The target is a phosphopantetheine-binding protein.

Target sequence: MDETMQVIHRYIMSRDDDLKEEVGLDDDLFASGILDSMGLLGLVSHLEDVYQTNIDLSEIDIDKISTIRKISLELVPTTSAE

Starting nanobody, numbered sequentially rather than by an antibody scheme: EVQLVESGGGLVQAGGFLRLSCELRGSILSLHDMAWFRQAPGKEREFVAGMSRRTYYAEFVKGRFTISRDNAKSTVYLQMSSLKPEDTAIYFCARVAMEISGSILRLDYYWGRGTQVTVSS

Here is the predicted structure of the unmutated complex.
């Protein structure tokens, strides 16, 4: 699990008091209800702060952000890396 | 139809306190996800705090602000403490909806007019 996925995983685990088990890197976050609109916004805000960047959510394929692994690849720039 | 009416901004000394209010008119508050954003001069509007089933805060908040709601008064609050000059901005209340059409996700915002917060050193 790379550093970016660890950042996302830590954020999700710290924000959801109902979780009894670790969320898997390939678990669907929206279908499970782990992320809703405000959870996504909060996570993005966190990533923008950590990576000192702006993340555009104006139009995005939900299938590309449905898991921790996908979020790390799609929303985090390659030079922070993106 | 829907209106967001913000109040409670003003000038305050560093270390001070303010409570911002946002009244939702024309709808039932408990049906909506609500957030506070802020925008300083020359900067992009940024997330401050949000509320759905849970509360979320931007990292810069560091426990200094609290979002809450009173459904009977149709009002969302942002209680601000330990204010810093860096907190100087226009604070906006927003109703936030996640819209999914096919596989495309958008965050749909309805914005209030904003209320100015100025923190002097």
């Amino acid at each position: 699990m790379d550093e970016t996925m660890q950042v996302i995983h830590r954020y999700i685990m710290s924000r959801d008091d109902d979780l009894k088990e670790e969320v898997g890197l390939d678990d669907d976050l929206f279908a499970s209800g782990i992320l809703d609109s405000m959870g996504l916004l909060g996570l993005v805000s966190h990533l923008e702060d950590v990576y000192q960047t702006n993340i555009d959510l104006s139009e995005i394929d939900i299938d590309k952000i449905s898991t921790i692994r996908k979020i790390s690849l799609e929303l985090v720039p390659t030079t922070s890396a993106e | 139809e829907v209106q967001l009416v913000e109040s409670g901004g003003g000038l305050v000394q560093a270390g001070g306190f303010l409570r911002l209010s946002c009244e939702l008119r024309g709808s039932i508050l408990s049906l909506h996800d609500m957030a506070w954003f802020r925008q300083a001069p020359g900067k992009e509007r940024e997330f401050v705090a949000g509320m759905s089933r849970r509360t979320y805060y931007a990292e810069f908040v560091k426990g200094r602000f609290t979002i809450s709601r009173d459904n009977a008064k149709s009002t969302v609050y942002l209680q601000m403490s330990s204010l810093k000059p860096e907190d100087t901005a226009i604070y906006f209340c927003a109703r936030v909806a996640m819209e999914i059409s096919g596989s495309i996700l958008r965050l749909d915002y309805y914005w209030g007019r904003g209320t100015q917060v100025t923190v002097s050193s």

All structures and effects described here are computed predictions of the binding interface, not measurements.

## Design 1

After V96W, does the binder bind the target more or less avidly?

Prediction: Far less avidly, it seems. The binder's Val96, in CDR3, rests against the target's Met38. With tryptophan there, no reliable complex is predicted, perhaps because the large ring has no room beside that methionine. The starting design remains the current lead.

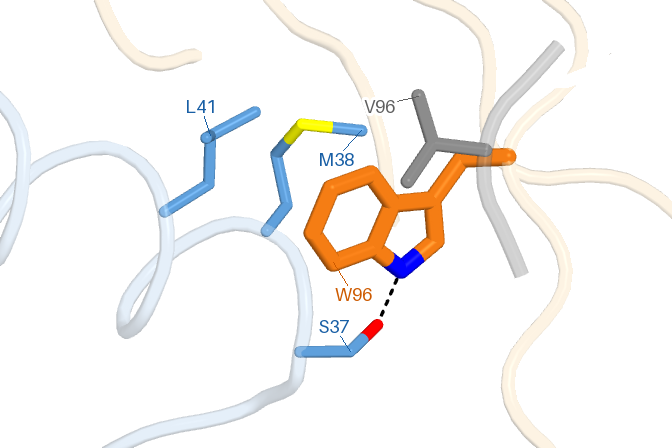
V96W near the target's Ser37, Met38 and Leu41, with the old side chain gray, the new one orange and target residues blue. These views use one predicted model apiece and draw its polar contacts as dashes; only those that persist from model to model count as bonds in the text.

## Design 2

Is this binder improved by Y56F/S103T?

Prediction: It appears not; binding worsens. In CDR2, Tyr56 touches the target's Arg15, Met38, Gly39 and Gly42, whereas phenylalanine reaches only Met38 and Gly39. In CDR3, Thr103 keeps serine's hydrogen bonds and adds contact with the target's Asp63. The lost tyrosine contacts are the likelier cause, though neither mutation is tested alone. Both are dropped.

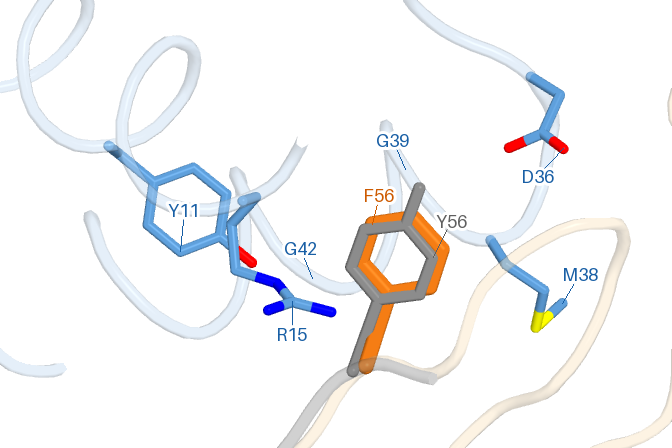
Y56F beside the target's Arg15, Met38, Gly39 and Gly42.

## Design 3

In which direction does D33W/R106P push binding?

Prediction: Sharply downward. Asp33, in CDR1, hydrogen-bonds to the target's Ser37 and touches Met38, despite the nearby negative charge of Asp36. Arg106, in CDR3, forms a salt bridge with the target's Glu59. The variant has no dependable binding arrangement. Tryptophan may crowd the site or proline may distort the loop, and neither is kept.

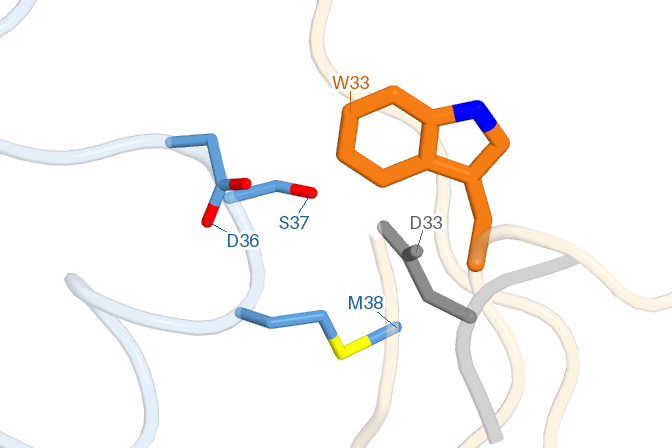
D33W near the target's Asp36, Ser37 and Met38.

## Design 4

Suppose S103G were introduced into the binder. What would happen to its binding?

Prediction: Probably little change at all. Glycine loses Ser103's hydrogen bond to the target's Asp61 but keeps the backbone-to-backbone bond with Ile62. The binder's Ile104 also gains contact with the target's Ile60. The backbone seems to matter more here than the side chain. Ser103 stays.

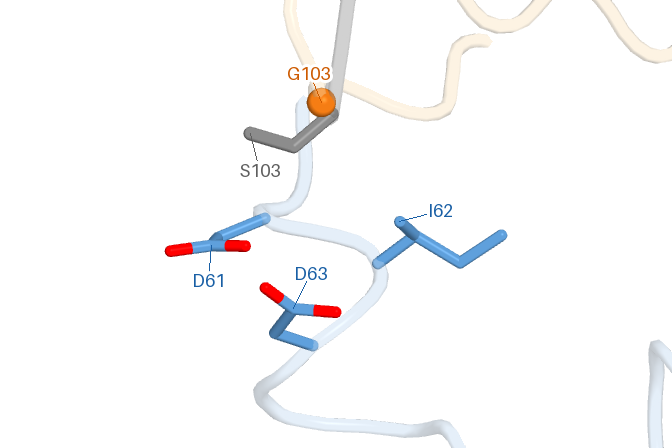
S103G alongside the target's Asp61, Ile62 and Asp63.

## Design 5

Is R54L likely to make the binder stickier toward the target?

Prediction: Yes, likely stickier. Arg54, in CDR2, forms salt bridges with the target's Asp16 and Asp18. Leucine gives these up but still touches Asp16, and the binder's Tyr56 gains contact with the target's Tyr11. Exposed salt bridges often contribute little because water competes for the charges, so a compact side chain may let the loop settle better. This design becomes the current lead.

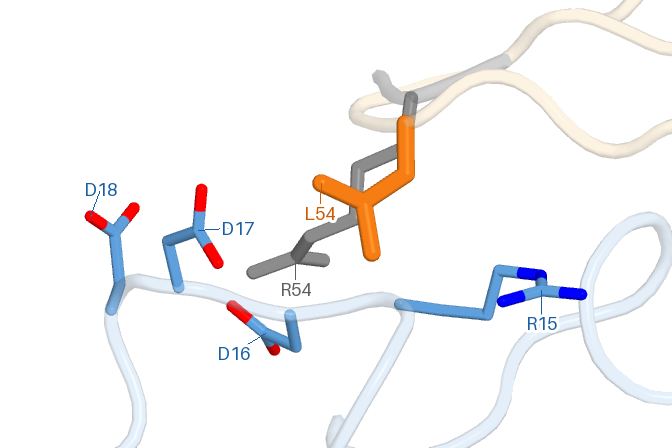
R54L beside the target's Arg15, Asp16, Asp17 and Asp18.

## Design 6

Would S52D be considered an affinity-maturing change?

Prediction: No, it erodes affinity severely. Ser52, in CDR2, hydrogen-bonds to the target's Asp36. Aspartate touches the target's Met38 but replaces that bond with two neighboring negative charges, which probably repel. The binder's Tyr56 also loses the target's Tyr11. Ser52 is retained.

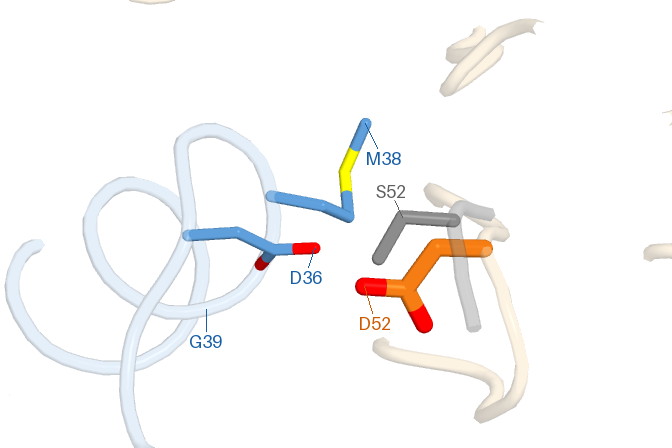
S52D near the target's Asp36, Met38 and Gly39.

## Design 7

After L54Y/L105M, does the binder bind more or less avidly?

Prediction: Less avidly, it seems. Tyr54 trades leucine's contact with the target's Asp16 for a hydrogen bond to Asp18, and the binder's Arg53 loses its salt bridge to Asp16. In CDR3, Leu105 nestles among the target's Phe30, Leu40, Ile60 and Ile62. Methionine keeps only Ile60, including the backbone bond. Leaving that hydrophobic cluster is plausibly costly, although either mutation could be responsible. The current lead stands.

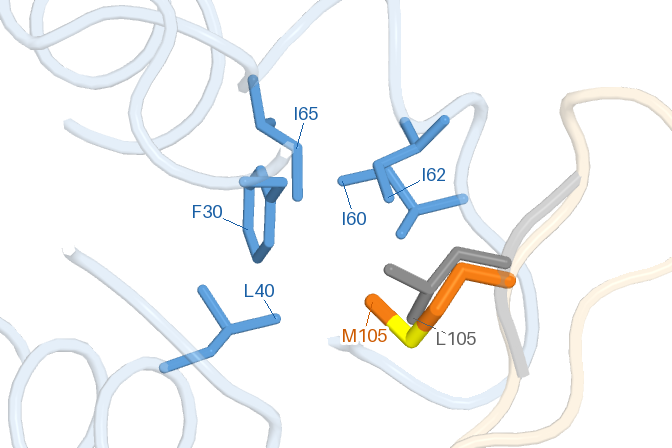
L105M among the target's Phe30, Leu40, Ile60 and Ile62.

## Design 8

Is this binder improved by A35V/Y56R?

Prediction: It appears not; binding worsens greatly. Val35, in CDR1, touches the target's Met38 as alanine does. Arg56 gives up tyrosine's contacts with the target's Tyr11, Met38, Gly39 and Gly42. It hydrogen-bonds to the backbone of the target's Arg15 but sits near that residue's positive charge. Lost packing, repulsion and valine's extra bulk could each contribute. Neither mutation is kept.

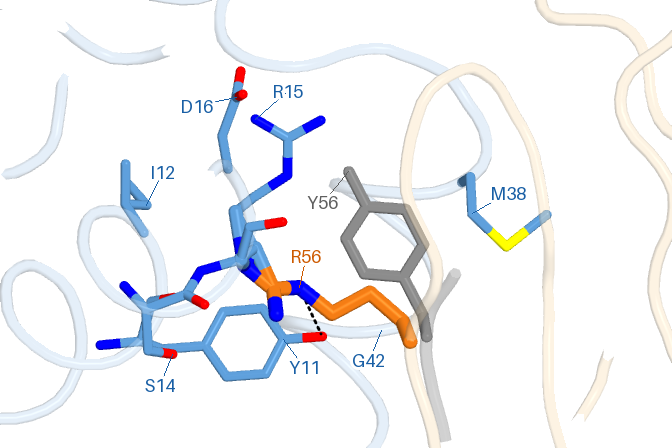
Y56R near the target's Tyr11, Arg15, Met38 and Gly42.

## Design 9

In which direction does G50V/R53K push binding?

Prediction: Steeply downward. Both positions lie in CDR2, where Gly50 grazes the target's Met38 and Arg53 forms salt bridges with Asp16 and Asp18. No trustworthy complex emerges for the variant. Lysine preserves the charge, so valine crowding a glycine-sized space is the more natural suspect, though this is unproven. The current lead is unchanged.

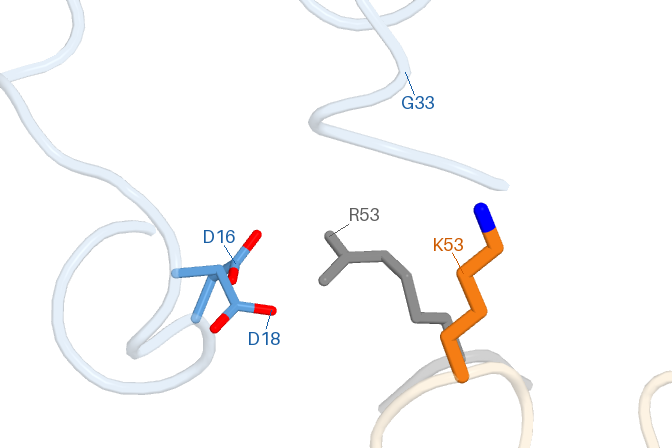
R53K, with the variant laid onto the earlier design's pose, near the target's Asp16, Asp18 and Gly33.

## Design 10

Suppose Y56F/L105Y were introduced. What would happen to binding?

Prediction: It would probably weaken. Phe56 keeps the target's Met38, Gly39 and Gly42 but loses Tyr11 and Arg15. Tyr105 holds the target's Leu40, Ile60 and Ile62, yet both it and the binder's Met98 lose Phe30. A larger, more polar ring may fit this cluster less well than leucine, but the two mutations cannot be separated. Both are discarded.

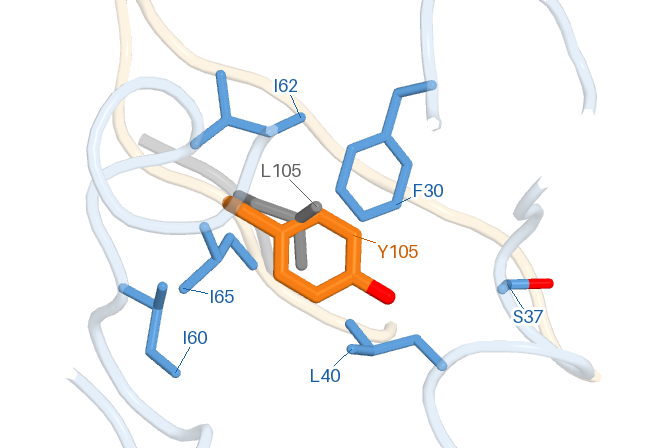
L105Y among the target's Phe30, Leu40, Ile60 and Ile62.

## Design 11

Is Y56R/Y109H likely to make the binder stickier?

Prediction: No, likely less sticky. This time Arg56 keeps most of tyrosine's contacts, but again lies near the target's positive Arg15. His109, in CDR3, only brushes the target's Leu41, as tyrosine does. The binder's Arg53 loses both salt bridges and bonds to the backbone of the target's Gly33 instead. Despite a few new contacts elsewhere, the shifts around CDR2 may explain the decline. The current lead holds.

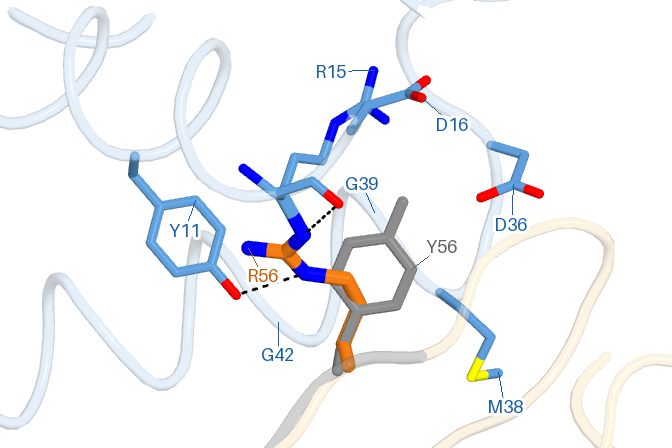
Y56R beside the target's Tyr11, Arg15, Met38 and Gly42.

## Design 12

Would Y109M be considered an affinity-maturing change?

Prediction: No, affinity stays flat. Methionine makes fuller contact with the target's Leu41 than Tyr109 does, while the binder's Lys62 comes near the like charge of the target's Arg15. These effects may cancel, or the position may be too peripheral to matter. Tyr109 stays.

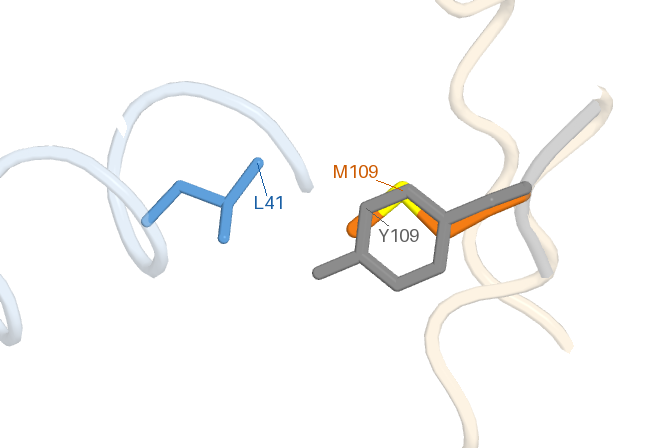
Y109M next to the target's Leu41.

## Design 13

After G50V/R106Q, does the binder bind more or less avidly?

Prediction: Much less avidly, it seems. In the current lead, Arg106 only skims the target's Ser58, so glutamine has little contact to lose. Yet the variant cannot be placed reliably on the target. G50V is shared with Design 9, which strengthens the suspicion that valine does not fit beside the target's Met38. Neither mutation is carried forward.

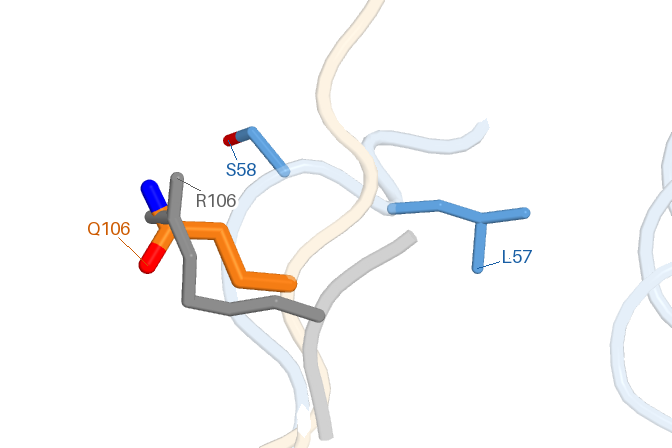
R106Q near the target's Leu57 and Ser58.

## Design 14

Is this binder improved by S103K?

Prediction: It appears not; little changes. Lysine exchanges serine's hydrogen bond to the target's Asp61 for a salt bridge with Asp63, and the backbone bond to Ile62 persists. One polar contact apparently substitutes for another, so Ser103 is kept.

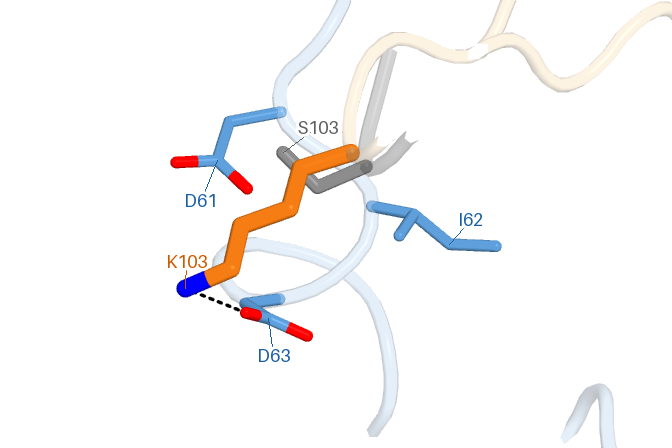
S103K alongside the target's Asp61, Ile62 and Asp63.

## Design 15

In which direction does S103N push binding?

Prediction: Nowhere; it stays about put. Asparagine hydrogen-bonds to the target's Asp63 instead of Asp61. Every residue tried at this position preserves the backbone bond with the target's Ile62, which suggests that this is the contact that counts. The current lead stays.

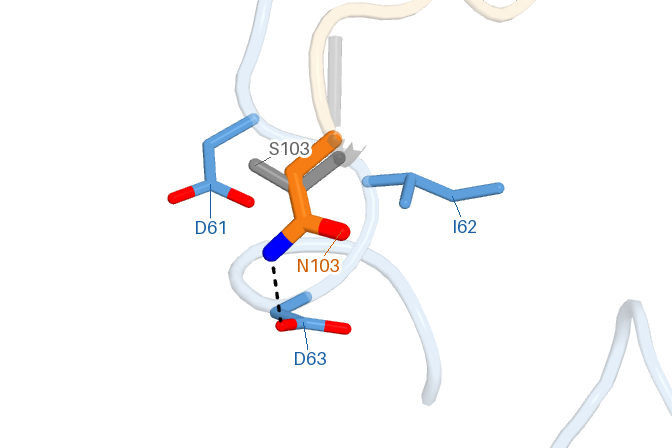
S103N alongside the target's Asp61, Ile62 and Asp63.

## Design 16

Suppose Y56K/E59N were introduced. What would happen to binding?

Prediction: It would likely improve. The binder's Glu59, in CDR2, lies against the target's similarly charged Asp49. Asparagine removes that repulsion and hydrogen-bonds to both Asp49 and His46. Lys56 keeps the target's Tyr11 and Met38, loses Arg15, Gly39 and Gly42, and bonds to the backbone of Ser14.

The binder's Arg53 switches its salt bridges from the target's Asp16 and Asp18 to Asp17 and bonds to the Gly33 backbone, though it also nears Arg15. The binder's Leu54 leaves Asp16. Relief of the charge conflict at Asp49 is an attractive explanation, but neither mutation is tested alone. Both are adopted.

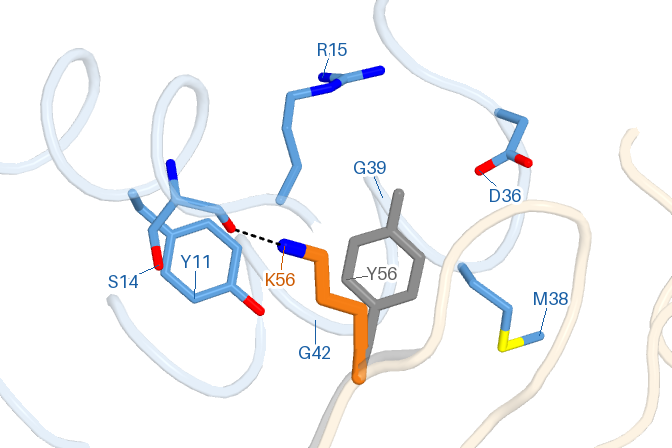
Y56K near the target's Tyr11, Ser14, Arg15 and Met38.

## What the target favors

The best design carries R54L/Y56K/E59N. Its modelled interface is confident, and it is predicted to bind far better than the starting nanobody.

Final sequence: EVQLVESGGGLVQAGGFLRLSCELRGSILSLHDMAWFRQAPGKEREFVAGMSRLTKYANFVKGRFTISRDNAKSTVYLQMSSLKPEDTAIYFCARVAMEISGSILRLDYYWGRGTQVTVSS

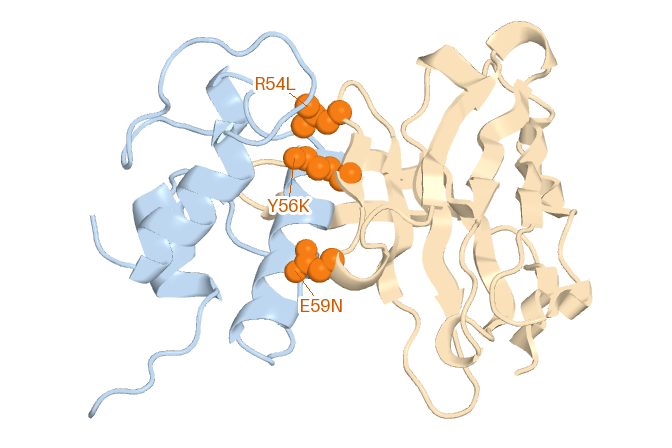
The whole final complex, with the target pale blue, the binder pale orange and the side chains that differ from the start as orange spheres.

The predictions favor a close hydrophobic fit around the target's helical Met38 and Leu41, supplied by the binder's Ala35, Phe37, Phe47, Val96 and Leu107. They favor leucine at binder position 105, against the target's Phe30, Leu40 and Ile62, with Met98 and Ile100 alongside. Backbone hydrogen bonds from binder positions 103 and 105 hold CDR3 to the target's Ile62 and Ile60, while the side chains at 103 and 109 appear to have some freedom.

Facing the target's aspartates, the predictions favor neutral hydrogen-bonding residues: Ser52 opposite Asp36 and Asn59 opposite Asp49. Beside the target's Arg15–Asp17 loop, leucine is preferred to arginine at binder position 54, with Arg53 supplying a salt bridge. At binder position 56, the favored designs have tyrosine or, together with Asn59, lysine, both reaching the target's Tyr11 and Met38.

The clearest things to avoid are tryptophan at binder position 96 and a negative charge at 52. Valine at 50, phenylalanine or arginine at 56, and methionine or tyrosine at 105 also look unfavorable, although each is seen only alongside another mutation.